Interviewer: An arginine on one of the target's helices sits among acidic and polar side chains of a nanobody. The target is a DNA-binding MarR family transcriptional regulator from Pseudonocardiaceae.

Its sequence is: MKPIGYYLKHLDTLINQSFDRALSDTDLTRRHWQLLNEARNGTLPDDPLVPDLVNRGWVAEGTLTPAGEAAFAATQTRVDTVRTALMGDLTVEEYTATVATLAKMAANLEKAHS

The starting nanobody is: QVQLVESGGGLVQPGGSLRLSCAASGFTFSKFEMNWVRQPPGKGLEWVSDINLKGNSTTYADSVEGRFTIIRDNDKKMVYLQMTSLKTEDTAVYYCARGPGAGGGSDYILPYEYEGQGTQVTVSS

Predicted starting complex, target first:
């Protein structure tokens, strides 16, 4: 078993690599995915990639078109493979306990810094 | 304190219908996407459906599309899953889960946030 710092850094690297692999056969980036989510919620920011989403017919008037909804759903399916692989055979209880413990550690250091 | 309380599960015959409910409290409900996720017996978690902040954009897993409908009520802080044409493979514990919150810099990659115990759906003849 390695120390906690190894797993924190290694897991972050693996998550980012898994996302890139899930979209590797598309021309979409993580920023495209973020902007599709923002458009879906009506919170689309000014961004250099927005014209690309408009040109694809996915965004109009700051929100997703029907074609954009379809593109969102397809991209979500790819992103969900990362979530599924990460969870593996973990139970909800195991995952939730892990997050709660990490949140406590973060809160302890935040308190120590103040 | 964030709470999600699932209910409405039960035993139903194939072809039957159920409506699951999820009562949310302890956070600004209208600022979060919401999800249903299920865990079949002896298997990993399977994403089922999500719904955006306003409730006007929904997505579904291929296995449930056309049979399940996700609905939210921001005033009552409720999420629902209307299930019809149920099959034995729909047997699972169903969880509602909090997705990404509104605002810049949201992380749209990581697993959803689970807070409840889930509700058991059993489809058996």
């Amino acid at each position: 078993m390695k120390p906690i710092g190894y797993y924190l850094k290694h897991l972050d690297t693996l998550i980012n690599q898994s996302f890139d692999r899930a979209l590797s056969d598309t021309d979409l980036t993580r920023r495209h995915w973020q902007l599709l989510n923002e458009a879906r919620n009506g919170t689309l920011p000014d961004d250099p990639l927005v014209p690309d989403l408009v040109n694809r017919g996915w965004v109009a008037e700051g929100t997703l078109t029907p074609a954009g909804e379809a593109a969102f759903a397809a991209t979500q399916t790819r992103v969900d493979t990362v979530r599924t692989a990460l969870m593996g055979d973990l139970t909800v209880e195991e995952y939730t306990a892990t997050v709660a413990t990490l949140a406590k550690m973060a809160a302890n250091l935040e308190k120590a810094h103040s | 304190q964030v709470q999600l309380v699932e209910s409405g599960g039960g035993l139903v015959q194939p072809g039957g219908s159920l409506r699951l409910s999820c009562a949310a409290s302890g956070f600004t409900f209208s600022k979060f996407e919401m999800n249903w996720v299920r865990q079949p017996p002896g298997k990993g978690l399977e994403w089922v459906s999500d719904i955006n902040l306003k409730g006007n954009s929904t997505t579904y897993a291929d296995s449930v599309e056309g049979r399940f409908t996700i609905i939210r009520d921001n005033d009552k802080k409720m999420v629902y899953l209307q299930m019809t044409s149920l099959k034995t493979e729909d047997t699972a514990v169903y969880y509602c889960a909090r997705g990404p919150g509104a605002g810049g810099g949201s992380d749209y990659i990581l697993p959803y946030e689970y807070e409840g115990q889930g509700t058991q759906v059993t489809v058996s003849s």

How do they meet?

Designer: The structures are computed, and every effect on binding comes from a model's assessment of the predicted interface, with nothing measured. Numbering runs sequentially along each chain, without an antibody scheme.

That arginine is target Arg40. It forms salt bridges with binder Glu33 in CDR1 and Asp50 in CDR2. Further along the nanobody, residues 108 to 114 lie against target helices bearing Phe19, Trp33, Arg83 and Tyr95. This design is our first incumbent, the one to beat.

Interviewer: What does Ser57Thr do in CDR2?

Designer: Predicted binding is greatly reduced. Ser57 packs against target Arg40 and hydrogen-bonds to it and Glu69. Threonine keeps the hydroxyl, so its extra methyl may crowd the site, but the variant has no reliable pose to inspect.

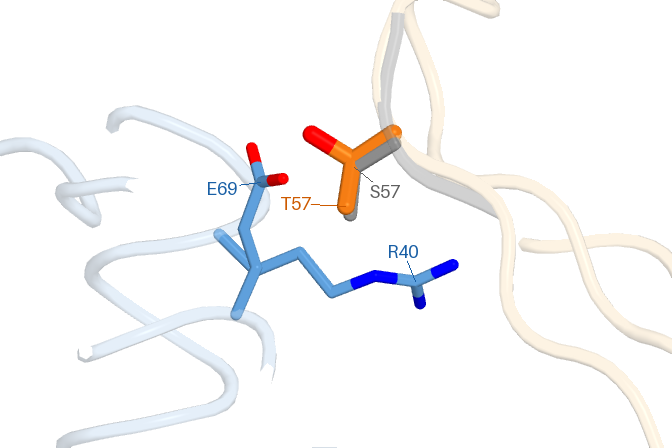
Ser57Thr, with the old side chain gray, the new one orange, and target Arg40 and Glu69 blue. Throughout, dashed lines are the polar contacts of just the one model drawn; a bond that most other predictions lack is treated as absent in the text.

Interviewer: And Asn52Asp, in the same loop?

Designer: The modelled interaction gets much weaker. Asn52 hydrogen-bonds to the backbone of target Arg40. Aspartate lacks the amide's hydrogen-bond donor, a plausible cause, though the model cannot place this variant confidently.

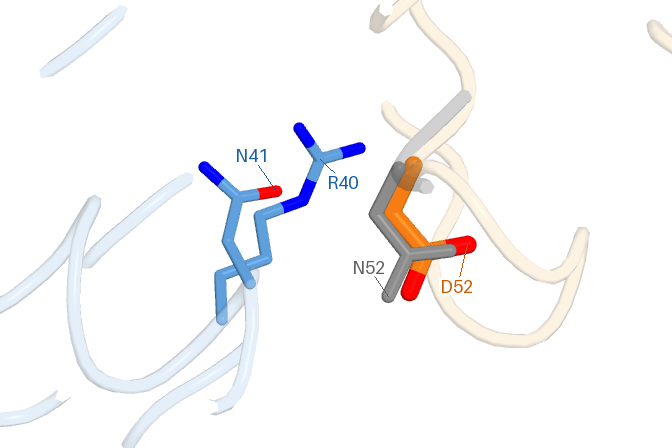
Asn52Asp beside target Arg40 and Asn41.

Interviewer: What about Leu110Gly?

Designer: Predicted affinity increases, making this the incumbent. Leu110 packs against target Ile15, and its backbone bonds to Arg83, whereas glycine only grazes target Arg83 and Tyr95. Some framework packing on target Val92 also goes, but binder Asp107 gains contacts with target Phe19, Trp33 and Gln34. Glycine's small size and flexibility may let the segment settle differently.

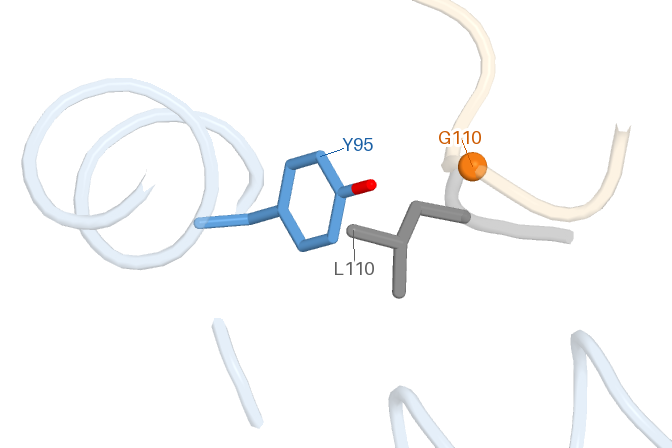
Leu110Gly near target Tyr95, with the old binder overlaid on the new pose.

Interviewer: How does Leu53Ala+Tyr112Phe compare with that?

Designer: Predicted affinity decreases sharply. In CDR2, alanine gives up leucine's packing and backbone hydrogen bond with target Asn41. Phe112 rests against target Arg83 as tyrosine does. The contacts point toward position 53, but neither mutation is tested alone.

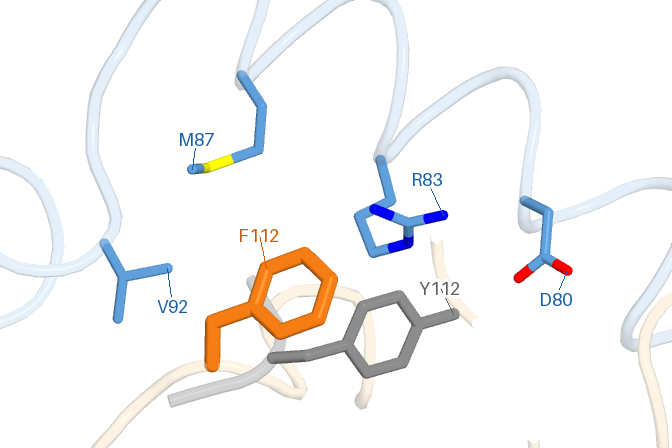
Tyr112Phe among target Asp80, Arg83, Met87 and Val92.

Interviewer: What happens with Asp50Tyr?

Designer: Predicted binding is far lower, and no dependable pose emerges. Asp50 pairs with target Arg40 and hydrogen-bonds to Gln76. A bulky, neutral ring cannot supply that salt bridge and may not fit.

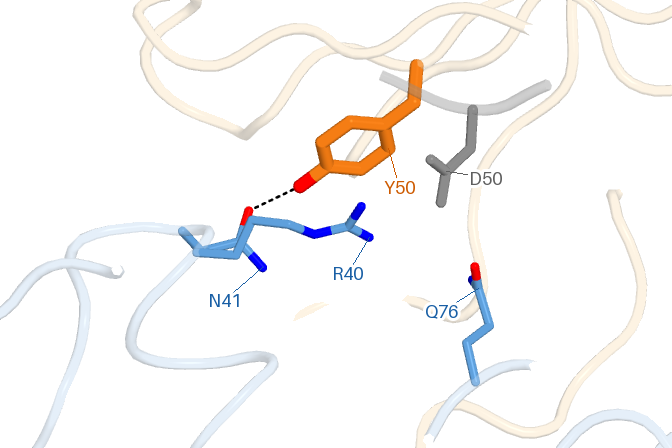
Asp50Tyr with target Arg40, Asn41 and Gln76.

Interviewer: And Asp107Tyr?

Designer: The modelled interaction gets weaker. Asp107 has a salt bridge to target Arg30 alongside its contacts with Phe19, Trp33 and Gln34, while tyrosine merely brushes Arg30. Neighbouring binder Tyr108 also loses packing and its bond to target Glu38, suggesting that the disturbance spreads.

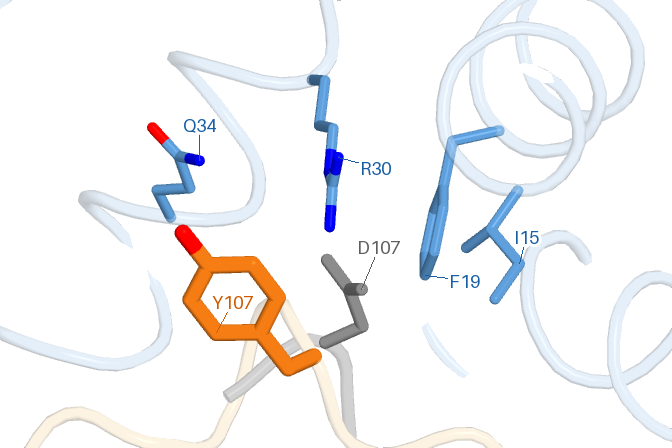
Asp107Tyr near target Ile15, Phe19, Arg30 and Gln34.

Interviewer: How does Thr59Gln+Pro111Ile fare?

Designer: There is a large decrease in predicted affinity. Thr59, in CDR2, fits against target Phe72, Ala73 and Gln76, hydrogen-bonding to the glutamine. Pro111 lies on target Met87, Val92 and Tyr95. A longer side chain or the loss of proline's rigidity could upset these fits, but the pose is too uncertain to say.

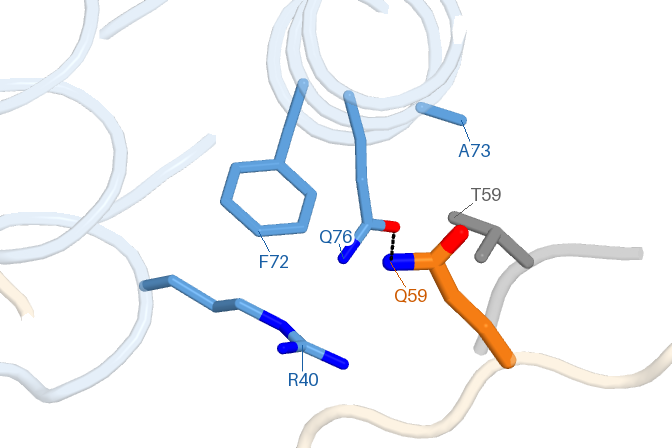
Thr59Gln with target Arg40, Phe72, Ala73 and Gln76.

Interviewer: What about Leu53His+Thr59Pro?

Designer: Predicted binding is reduced. His53 hardly reaches target Asn41. Pro59 still packs against target Phe72 and Ala73 but has no hydroxyl for Gln76, which also loses its bond to binder Asp50. Either mutation could be responsible.

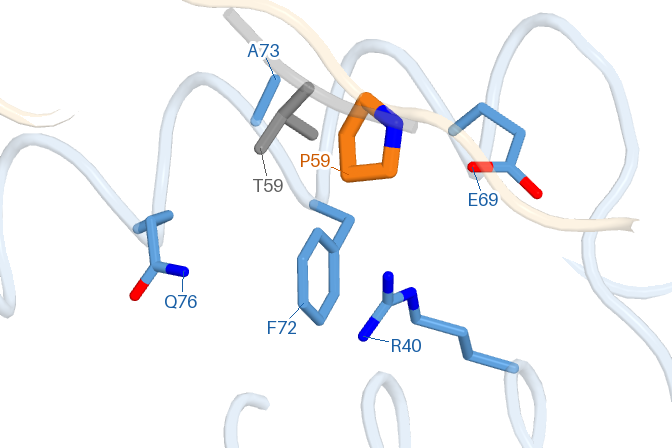
Thr59Pro among target Arg40, Glu69, Phe72, Ala73 and Gln76.

Interviewer: And Asn52Leu?

Designer: The modelled interaction becomes far weaker, with no trustworthy pose. Leucine is about asparagine's size but cannot hydrogen-bond to the backbone of target Arg40, so filling the space seems insufficient.

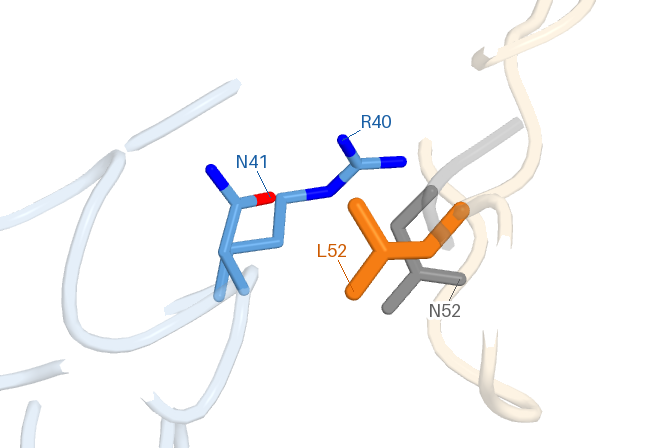
Asn52Leu beside target Arg40 and Asn41.

Interviewer: What comes of Leu53Thr+Ser106Gly?

Designer: Predicted binding is improved, and both mutations join Leu110Gly in the incumbent. Thr53 keeps the packing and backbone bond to target Asn41 and adds a side-chain hydrogen bond. Position 106 only skims target Gln34 before and after. Binder Glu33 and Ala102 gain packing on target Asn41, and the backbone of binder Gly103 bonds to target Glu38. Threonine's hydroxyl is an attractive explanation, but glycine's flexibility may contribute.

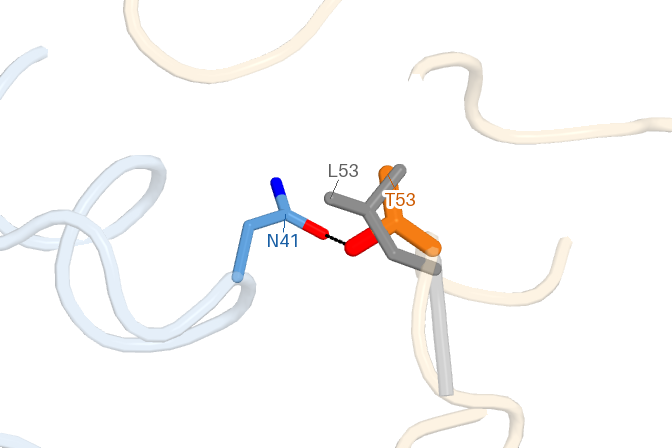
Leu53Thr beside target Asn41.

Interviewer: What does Pro100Phe+Glu113Leu do?

Designer: The modelled interaction gets stronger, so the incumbent takes both. Position 100 has no consistent target contact either way. Glu113 packs against target Val92, while leucine only grazes Val92 and Thr96. Binder Tyr108 regains a backbone bond to target Trp33, but binder Gly110 loses its bond to target Arg83. These contacts do not clearly explain the gain.

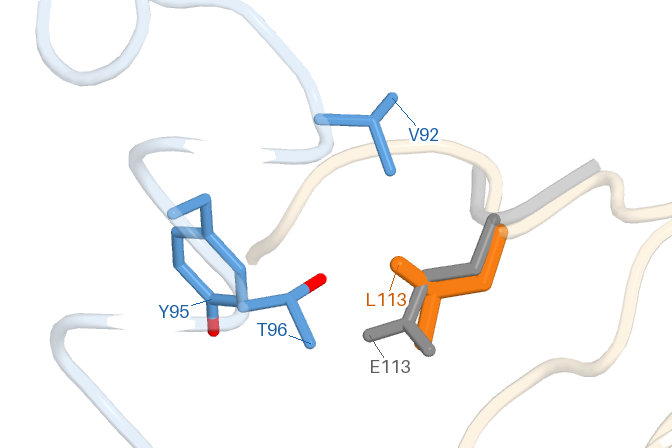
Glu113Leu near target Val92, Tyr95 and Thr96.

Interviewer: And Gly110Ser+Tyr112Leu?

Designer: Predicted affinity decreases. Ser110 gains packing and a hydrogen bond with target Tyr95, but Leu112 loses tyrosine's packing and hydrogen bond with target Arg83. An aromatic ring suits arginine's flat charged group, so that loss may matter, though serine could also carry a cost.

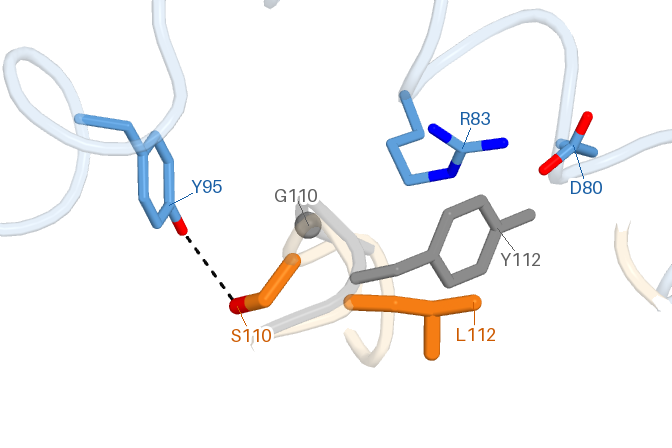
Gly110Ser+Tyr112Leu with target Asp80, Arg83 and Tyr95.

Interviewer: How about Asn52Glu?

Designer: Predicted binding is sharply reduced. Glutamate still lies against target Arg40, but the backbone hydrogen bond is gone. Aspartate, leucine and glutamate all lack asparagine's side-chain donor, which probably matters more here than a charge opposite to arginine's.

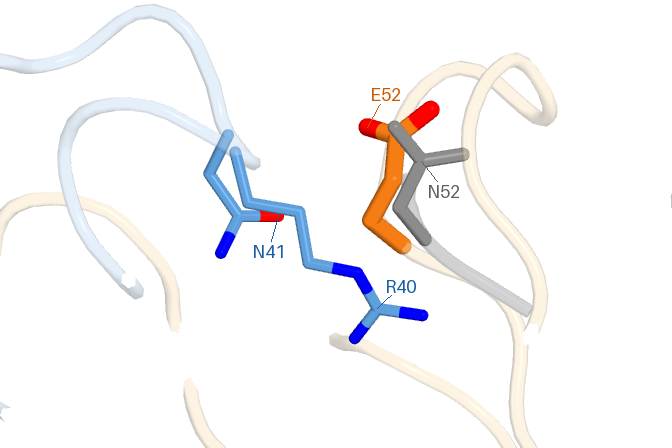
Asn52Glu beside target Arg40 and Asn41.

Interviewer: What happens with Thr53Ile+Gly110Leu?

Designer: The modelled interaction weakens greatly. Ile53 loses the side-chain bond to target Asn41. Leu110 packs against target Arg83, Leu86 and Tyr95, yet binder Asp107 lets go of target Phe19 and Trp33, and binder Pro111 leaves target Met87. Bulk at 110 may displace its neighbours, although the missing hydroxyl at 53 could share the blame.

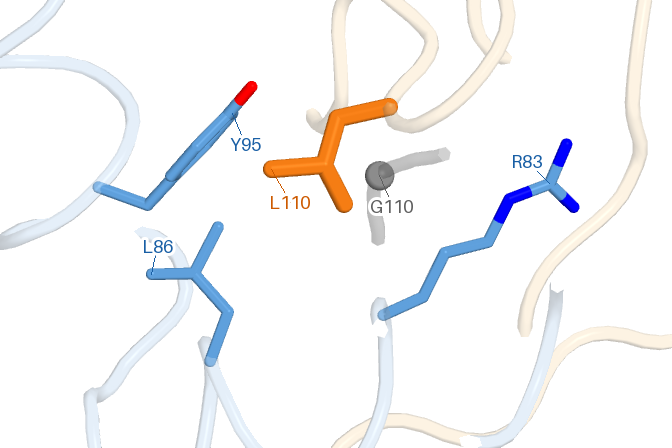
Gly110Leu among target Arg83, Leu86 and Tyr95.

Interviewer: And Gly103His+Tyr108Arg?

Designer: This variant has lower predicted affinity. Position 103 goes from marginal contact to nothing steady. Tyr108 lies along target Trp33, Gln34, Asn37 and Glu38. Arginine keeps some of that packing and reaches target Phe72, but loses the hydrogen bonds to Trp33 and Glu38. It also brings positive charge near target Arg40, which may repel it.

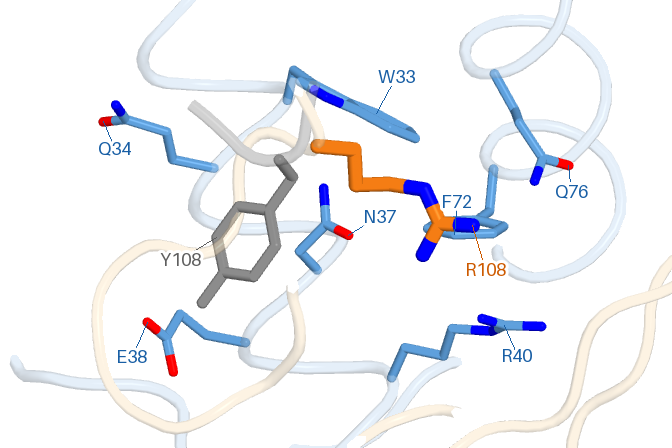
Tyr108Arg with target Trp33, Asn37, Glu38, Arg40 and Phe72.

Interviewer: How does Lys54Glu+Tyr108Phe compare?

Designer: Predicted binding is reduced. Phe108 preserves the ring's packing and the backbone bond to target Trp33, but has no hydroxyl for Glu38. Position 54, in CDR2, stays at the fringe near target Asn41. The lost hydrogen bond is a likely cause, though the charge reversal cannot be excluded.

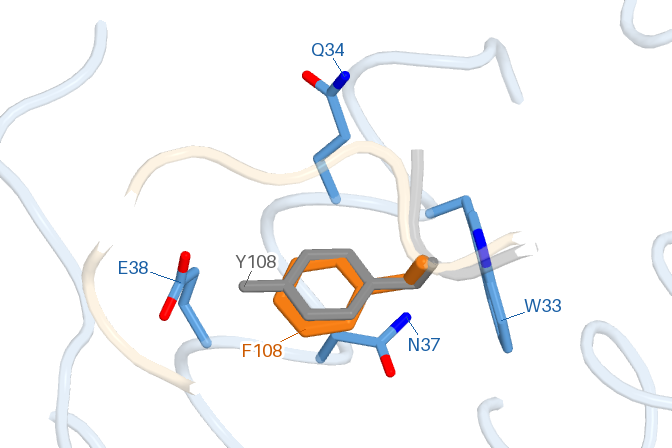
Tyr108Phe beside target Trp33, Gln34, Asn37 and Glu38.

Interviewer: What about Thr53His+Asp107Trp?

Designer: Predicted affinity falls steeply. His53 retains packing and a side-chain bond with target Asn41 but loses the backbone bond. Trp107 simply rests on target Gln34, without aspartate's hydrogen bonds or its salt bridge to Arg30. That resembles Asp107Tyr, suggesting that large rings suit this position poorly.

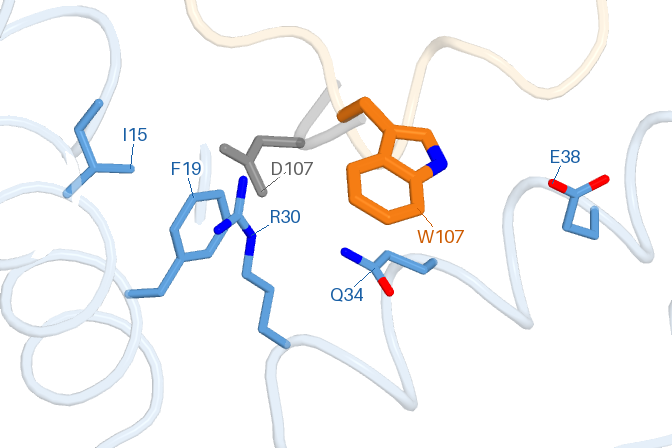
Asp107Trp near target Phe19, Arg30, Gln34 and Glu38.

Interviewer: And Ala102Lys+Gly110Phe?

Designer: The modelled interaction gets much weaker. Lys102 touches target Thr43 in place of alanine's contact with Asn41. Phe110 packs against target Arg83, Met87 and Tyr95, while binder Asp107 loses its hold on target Phe19, Trp33 and Gln34. As with leucine, local packing seems to come at a neighbour's expense, though lysine's share is unknown.

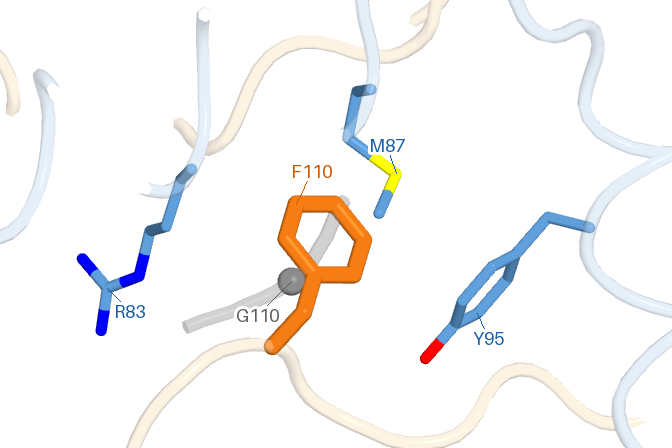
Gly110Phe among target Arg83, Met87 and Tyr95.

Interviewer: Which design is best overall?

Designer: The incumbent carrying Leu53Thr+Pro100Phe+Ser106Gly+Leu110Gly+Glu113Leu. Its predicted binding is greatly improved over the start, and its interface is modelled with confidence.

Its sequence is: QVQLVESGGGLVQPGGSLRLSCAASGFTFSKFEMNWVRQPPGKGLEWVSDINTKGNSTTYADSVEGRFTIIRDNDKKMVYLQMTSLKTEDTAVYYCARGFGAGGGGDYIGPYLYEGQGTQVTVSS

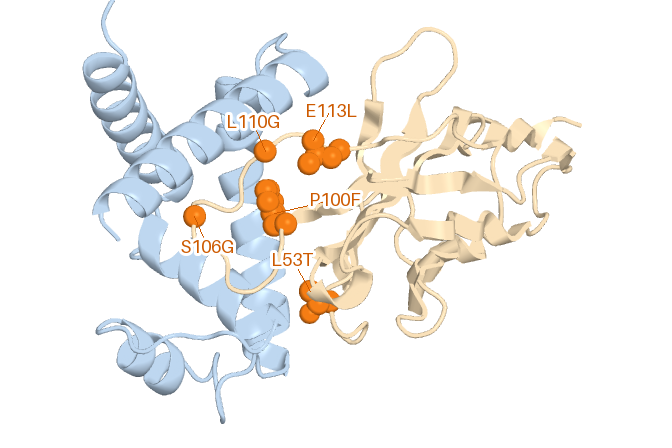
The whole final complex, with the target pale blue, the binder pale orange and side chains that differ from the start as orange spheres.

Interviewer: So what does this target want from a binder?

Designer: The predictions favor a precise polar setting for target Arg40: binder Glu33 and Asp50 for charge, Asn52 as a donor to its backbone, and a small, unbranched Ser57. Nearby they favor binder Thr53 and Thr59, whose hydroxyls meet target Asn41 and Gln76 respectively, though that evidence comes from paired mutations.

Further along the binder, they favor Asp107 opposite target Arg30, and glycine at 110, apparently to let that aspartate settle. Paired mutations also support Tyr108 reaching target Glu38, Pro111 on the hydrophobic patch at target Met87 and Tyr95, and Tyr112 against target Arg83.

They disfavor removing the donor at binder position 52 and enlarging 50, 57, 107 or 110, and possibly placing positive charge near target Arg40. Extra packing at a single position appears to be a poor trade when its neighbours lose their hydrogen bonds.